# Side-chain preferences of a minibinder modelled against RsfS

The target is the ribosomal silencing factor RsfS from Synergistota: MTEKNEDFCAPYMPLVEALLDKHAAEVSVHNLSEISGFADVFIVAIARSELNARTLKDTACDILDETGAKYRVEGENSTRWTLIDAGDLIVNILSREGRDFYRLDSLWGDAPTKKFTDQDED

The starting design is a 93-residue minibinder: PSREEMERRLAKERIRLLKELAEELNKFPNVTATFERVSEDEAVLYVKELGVTIRSGFSEEDEELMEMALKYAGILEEEANILLSLIRRLRNR

Predicted starting complex, target first:
């Protein structure tokens, strides 16, 4: 489960773990660097609720702020999809409904992908 | 990677995004979107109800036509804006 993912996920694991610590239902990391001019990495986090989605968005932004990254947030008032554009990194916060509707994971289906689940449910 | 390889990758990505956008549009019962690959580097999306053809080159005109199609389908404005932002990133030259 960790083999290929460790090669491209490592720089992003602090962000991934932070999102899981805030109870994202799932976080997936898509390595686009070899197949896309769109971005290097595309991250999708699945939120459990509207409140959780806002928490995940704030968490991601806080991590990006700590690194000094510039970013823009789109869809901040959406109930289904918020996108954080950090240039080479795109972070998507989706509700379950948004995930099912938009199927973003299929957009770059050929990209190496690693999926992480929230195992801390207290 | 060479400039030519990067351009080819970008063309493939545009085609892929256009295909996904056709699928998204077809989820709405009032829209019939037809995706067709016309060459190795180009695809088109035809929206029957509007009589428009949107090309994978994603020119500013193609973006306007896509916005029109998304609005006609009834997609939420905030989500349409996200989809249009993806188009703009792939048009970025």
């Amino acid at each position: 489960m960790t083999e290929k993912n460790e090669d491209f996920c490592a720089p992003y694991m602090p962000l991934v773990e932070a999102l899981l610590d805030k109870h994202a239902a799932e976080v997936s990391v898509h390595n686009l660097s070899e197949i896309s001019g769109f971005a290097d990495v595309f991250i999708v986090a699945i939120a459990r609720s509207e409140l959780n989605a806002r928490t995940l968005k704030d968490t991601a932004c806080d991590i990006l702020d700590e690194t000094g990254a510039k970013y823009r947030v789109e869809g901040e008032n959406s109930t289904r999809w918020t996108l954080i554009d950090a240039g080479d990194l795109i972070v998507n916060i989706l509700s379950r409904e948004g995930r099912d509707f938009y199927r973003l994971d299929s957009l770059w289906g050929d990209a190496p992908t690693k999926k992480f689940t929230d195992q801390d449910e207290d | 990677p060479s400039r030519e390889e990067m351009e080819r990758r970008l063309a493939k990505e545009r085609i892929r995004l256009l295909k996904e956008l056709a699928e998204e549009l077809n989820k709405f019962p009032n829209v019939t979107a037809t995706f067709e690959r016309v060459s190795e580097d180009e695809a088109v999306l035809y929206v029957k109800e509007l009589g428009v053809t949107i090309r994978s080159g994603f020119s500013e005109e193609d973006e306007e036509l896509m916005e029109m199609a998304l609005k006609y389908a009834g997609i939420l404005e905030e989500e349409a804006n996200i989809l249009l932002s993806l188009i703009r990133r792939l048009r970025n030259r």

The site on RsfS combines nonpolar residues, including F38, W81, L83, F101, Y102 and L107, with charged ones such as E34, R80, D85 and D110. Binder helix 1 runs from the target's E34–S36 loop past L107 to F101, while helix 3 extends from the target's N77–S78 loop across W81 to F38. All structures and binding effects described here are computed, and none is an experimental measurement.

Each candidate carries one or two swaps and is compared with the template, the best design up to that point.

## Helix 1 and the surface along it

Candidate 1 makes the swap E24→V at a helix 1 glutamate that lies against target Y102. The result is a predicted gain, and the candidate becomes the template. The valine touches both F101 and Y102 of the target, and a nonpolar side chain probably suits these aromatic rings better than a carboxylate, which is costly to shield from water.

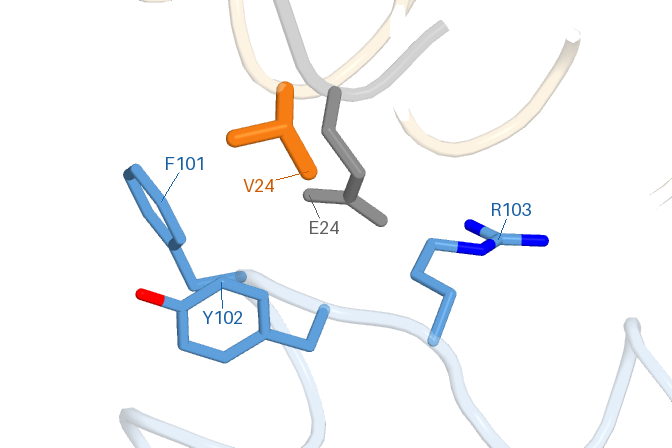
E24→V is shown with the old side chain in gray, the new one in orange and target F101, Y102 and R103 in blue. The close-ups each come from a single predicted structure, whose polar contacts are dashed; the discussion ignores those that don't recur across predictions.

Candidate 2 carries R9→N, replacing an arginine that forms a salt bridge with target E34. The score is essentially unchanged, so the template stays. The asparagine rests against target I35 and hydrogen-bonds to its backbone, which may be an even trade between minor interactions.

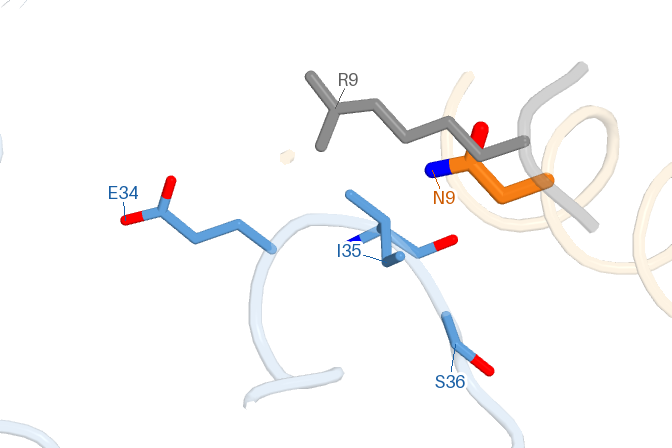
R9→N is shown beside target E34, I35 and S36.

Candidate 3 combines L10→F and L17→K, at leucines that contact target I35 and L107, respectively. It suffers a large predicted loss. The binder can no longer be placed reliably on the target, so its new contacts are unknown. A charged lysine facing the nonpolar target L107 is a plausible cause, although this pair cannot separate the two swaps.

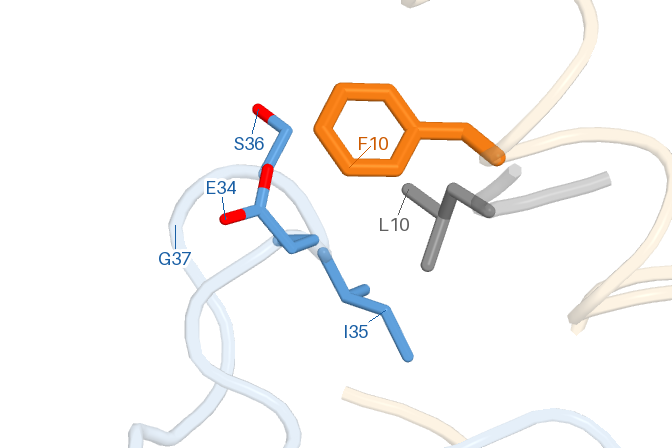
L10→F is shown near target E34, I35, S36 and G37, with the candidate superimposed on the template's pose.

## Charged contacts on helices 1 and 3

Candidate 4 introduces R89→S in helix 3. The arginine pairs with target D85, hydrogen-bonds to the backbone of target F38 and G87, and lies against F38 and I90. This candidate is inferior by the score. Serine keeps only the nonpolar contact with F38, and new contacts from binder R93 to target G37 and F38 do not compensate. The position appears to reward arginine's reach, charge and multiple hydrogen-bond donors.

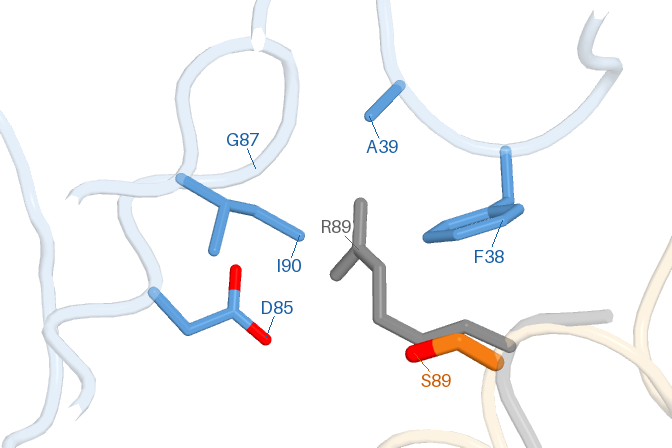
R89→S is shown with target F38, A39, D85, G87 and I90.

Candidate 5 shortens two helix 3 acids with E78→D and E79→D. Binder E78 touches target G75 and N77 and bonds to the backbone of N77 and S78. Binder E79 forms a salt bridge with target R80 and hydrogen bonds with S78 and Y102. A predicted loss follows. D78 retains only the G75 contact, while D79 keeps the salt bridge and the Y102 bond but loses S78. Since the charges are conserved, insufficient reach is the likely explanation, at one position or both.

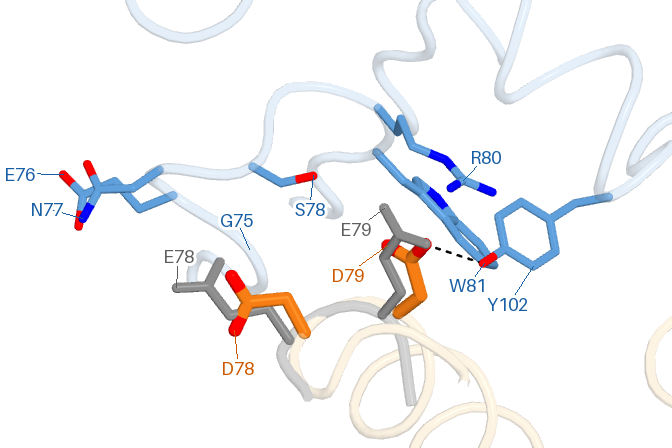
E78→D and E79→D are shown with target G75 to S78, R80, W81 and Y102.

In candidate 6, R16→H replaces a helix 1 arginine that leans on target L107 and pairs with target D110. The candidate is level with the template and is not carried forward. Histidine only grazes L107 and makes no salt bridge, suggesting that this ion pair contributes little or that a restored hydrogen bond from binder E13 to target S36 offsets it.

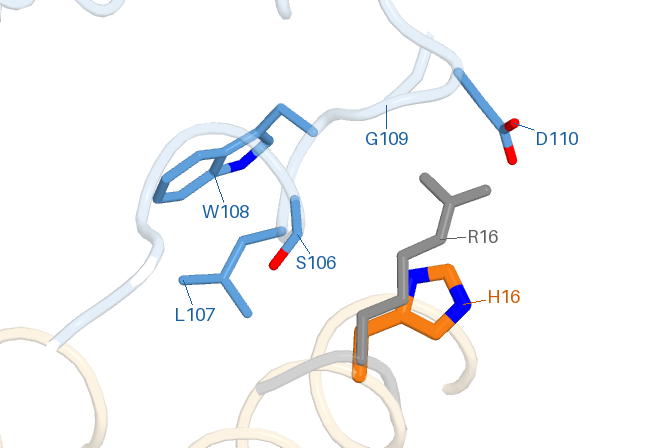
R16→H is shown alongside target S106 to D110.

Candidate 7 makes the single swap E79→L at the glutamate that engages target S78, R80 and Y102. By the score, it is inferior. Leucine still lies against R80 and Y102, but it can form neither the salt bridge nor the hydrogen bonds. Filling the space seems to be no substitute for this polar network.

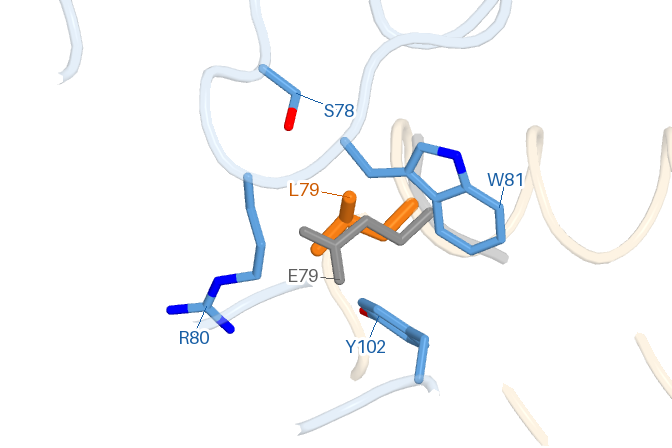
E79→L is shown among target S78, R80, W81 and Y102.

## Around target F38 and W81

Candidate 8 places L90→P near the end of helix 3, where the leucine touches target F38. The outcome is a predicted loss. Proline makes no lasting contact with the target, and the contacts from binder K12 to target D110 and from binder R16 to target L107 also disappear. Lacking a backbone amide hydrogen, proline may distort the helix in addition to removing a nonpolar contact.

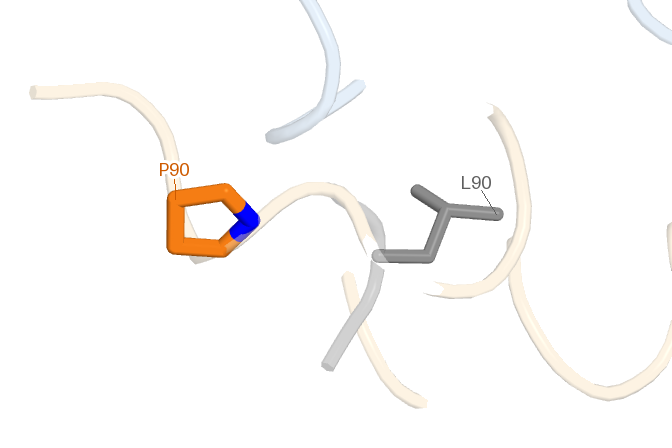
L90→P is shown with the template superimposed on the candidate's pose and no target residue near enough to draw.

Candidate 9 carries L10→Y at the helix 1 leucine next to target I35. The swap is neutral by the score, and the template is retained. Tyrosine contacts target G37 instead. Because an aromatic ring is tolerated here, L17→K becomes the likelier source of the loss in candidate 3, though it is not tested alone.

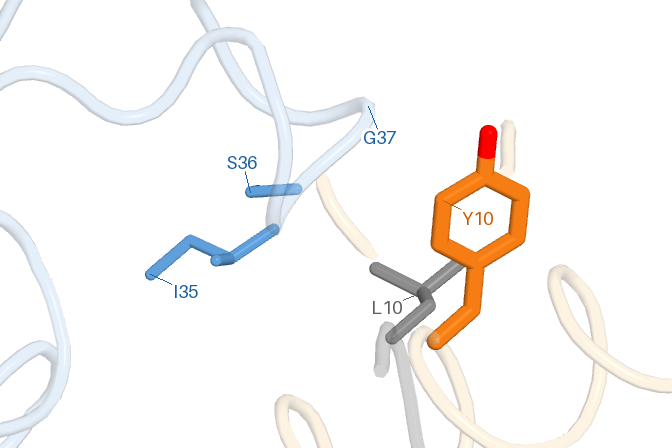
L10→Y is shown beside target I35, S36 and G37.

Candidate 10 applies E79→P to the helix 3 glutamate linked to target S78, R80 and Y102. It registers a predicted loss. Proline touches only Y102, and neighbouring binder E78 loses its bond to the backbone of target N77. Backbone strain may contribute, but missing polar contacts offer a broader explanation, since aspartate, leucine and proline at this position all give up the hydrogen bond to target S78.

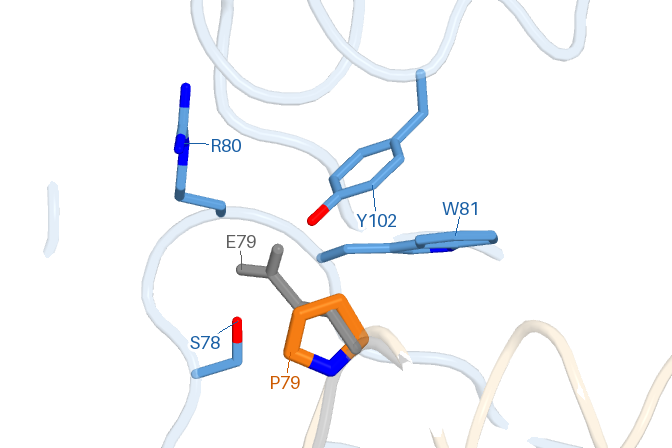
E79→P is shown with target S78, R80, W81 and Y102.

Candidate 11 makes the swap L86→F at a helix 3 leucine that contacts target W81 in the template. It is superior by the score and becomes the new template. Phenylalanine reaches target F38, F42, W81, L83 and L107. The larger ring probably fills a hydrophobic hollow that leucine occupies only in part.

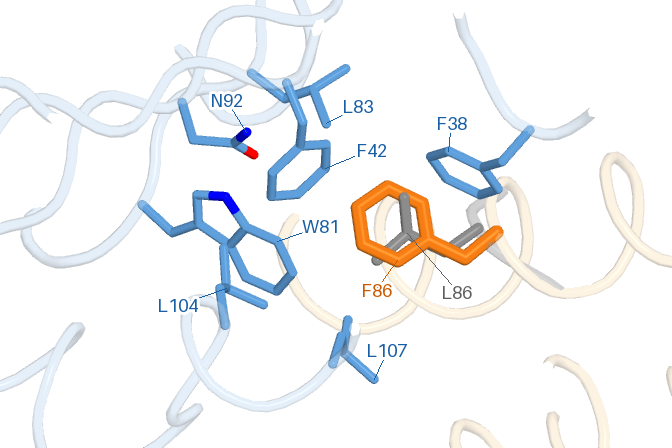
L86→F is shown among target F38, F42, W81, L83, N92, L104 and L107.

Candidate 12 pairs I82→Y with R89→K. Binder I82 sits against target E74, W81 and L83, and binder R89 engages target F38, D85, G87 and I90. The candidate is far inferior by the score, and the modelled complex is too uncertain for contacts to be assigned. Tyrosine may be too bulky for its place, and lysine may fail to reproduce arginine's hydrogen bonds despite keeping its charge. Neither swap can be singled out.

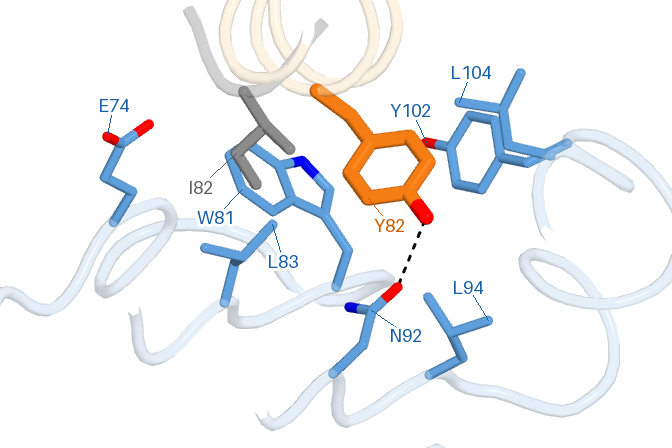
I82→Y is shown with nearby target residues, including E74, W81, L83 and Y102.

## Helix 1 and its adjoining loop

Candidate 13 introduces F28→L in the loop after helix 1, where the phenylalanine meets target F101. It yields a predicted gain and takes over as the template. Leucine keeps that contact, while binder I75 shifts from target Y102 to F101 and binder E79 adds a contact with target W81. The smaller side chain may let its neighbours settle more closely, but the contacts do not clearly explain the gain.

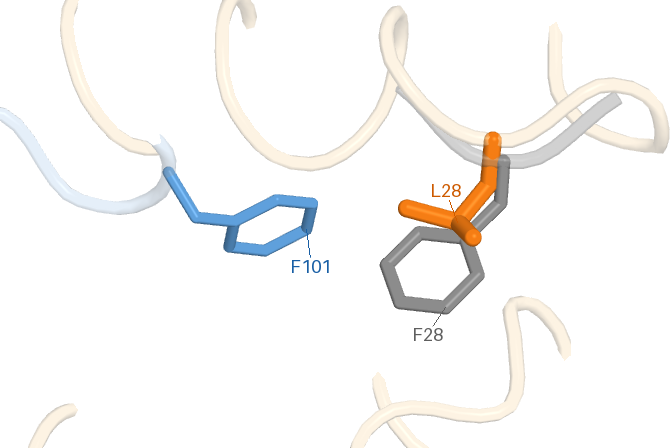
F28→L is shown next to target F101.

Candidate 14 combines E13→A and E20→M. In the template, binder E13 touches and hydrogen-bonds to target S36, whereas binder E20 only brushes target Y102, R103, S106 and L107. The pair is superior by the score, and both swaps enter the template. Alanine contacts target I35, and methionine rests on target L107. Replacing two acids with nonpolar residues plausibly suits these hydrophobic partners, although the share due to each swap is unknown.

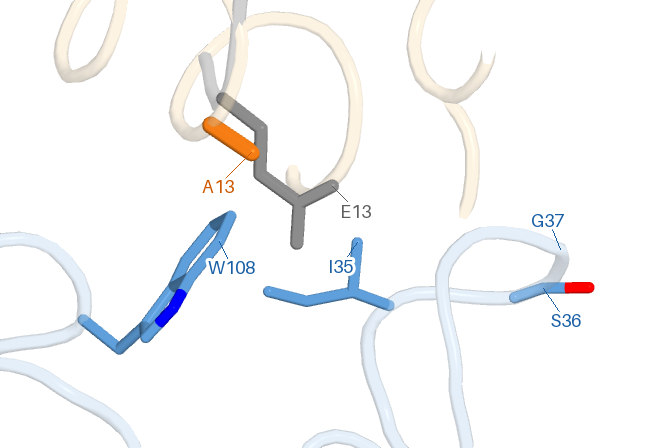
E13→A is shown with target I35, S36, G37 and W108.

Candidate 15 reverses a charge with R9→E, at an arginine that touches target E34 and forms a salt bridge with it. There is no appreciable predicted change, and the template keeps its arginine. The glutamate still touches E34 without the ion pair. Together with candidate 2, this suggests that charge matters little here, perhaps because water screens it.

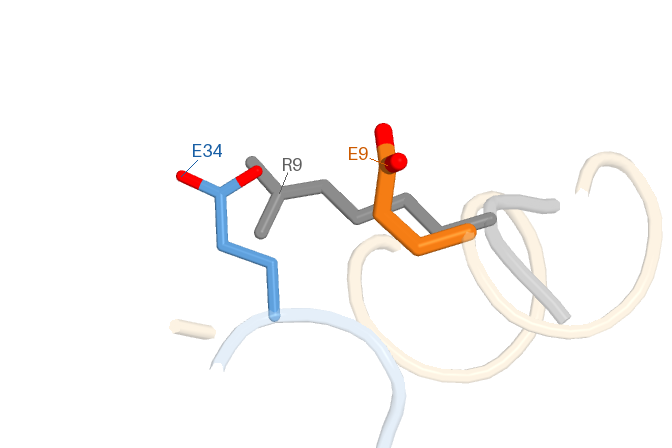
R9→E is shown beside target E34.

Candidate 16 joins R9→E with V24→E, changing the arginine paired with target E34 and the valine lying against target F101 and Y102. The combination gives a predicted loss. Binder E9 makes only glancing contact with target E34, while binder E24 still touches both rings. Because R9→E alone is neutral, V24→E is the probable cause. As in candidate 1, the nonpolar character of the contact seems to be what counts.

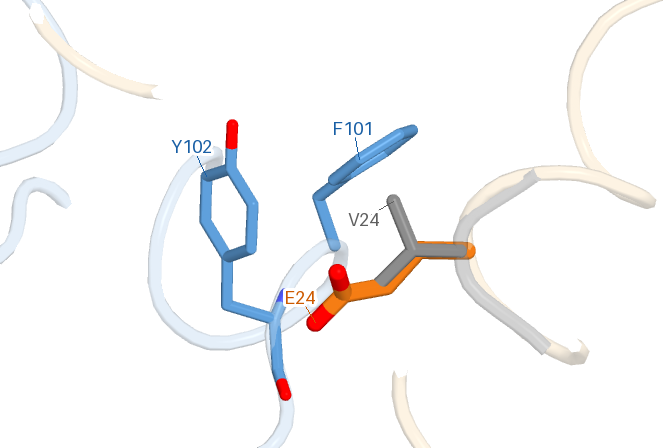
V24→E is shown against target F101 and Y102.

Candidate 17 carries K12→D at a lysine that forms a salt bridge with target D110. It is comparable to the template by the score and is not adopted. The aspartate has no persistent target contact, so this ion pair appears dispensable, at least while binder R16 remains available to D110.

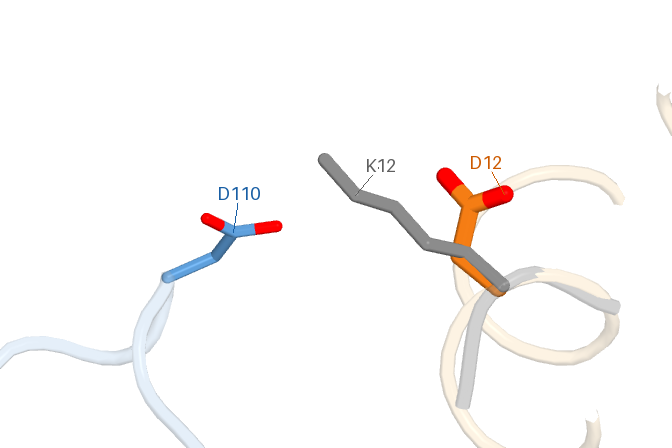
K12→D is shown near target D110.

## The whole interface

The best design in the series is candidate 14, which differs from the start by E13→A, E20→M, E24→V, F28→L and L86→F. It shows a large predicted gain over the starting design, and its interface is modelled with confidence.

Its sequence is: PSREEMERRLAKARIRLLKMLAEVLNKLPNVTATFERVSEDEAVLYVKELGVTIRSGFSEEDEELMEMALKYAGILEEEANILLSFIRRLRNR

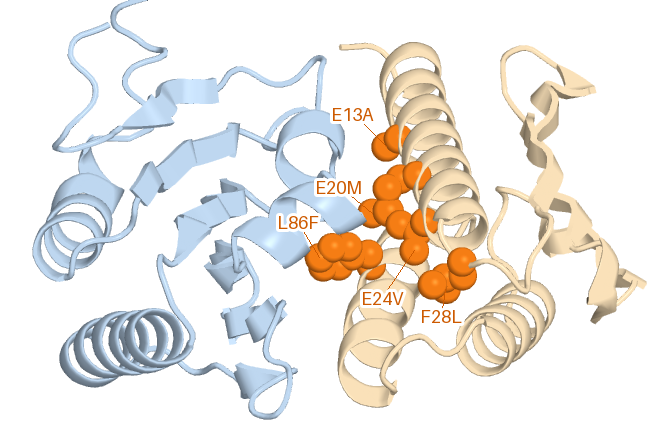
The whole complex is shown with RsfS in pale blue, the binder in pale orange and the side chains that differ from the start as orange spheres.

On binder helix 3, the predictions favor a hydrophobic centre flanked by long charged side chains. Phenylalanine at position 86 fits against target F38, F42, W81 and L83, with binder I82, L83 and L90 alongside it. At one end, binder R89 reaches target D85 and the nearby backbone. At the other, binder E79 engages target S78, R80 and Y102, while binder E78 bonds to the adjacent target loop.

Along helix 1 and its loop, the predictions favor aliphatic residues at the target's F101–Y102 patch, namely valine at binder position 24 and leucine at 28. Nonpolar residues also appear suitable at 13, facing target I35, and at 17 and 20, facing target L107, although that evidence comes from paired swaps. Binder positions 9, 10, 12 and 16 each tolerate the single swaps tried.

For predicted binding, the changes to avoid are an acid at binder position 24, loss of the polar contacts at 79 or 89, and proline at 79 or 90. The pairs L10→F with L17→K, E78→D with E79→D, and I82→Y with R89→K are also disfavored.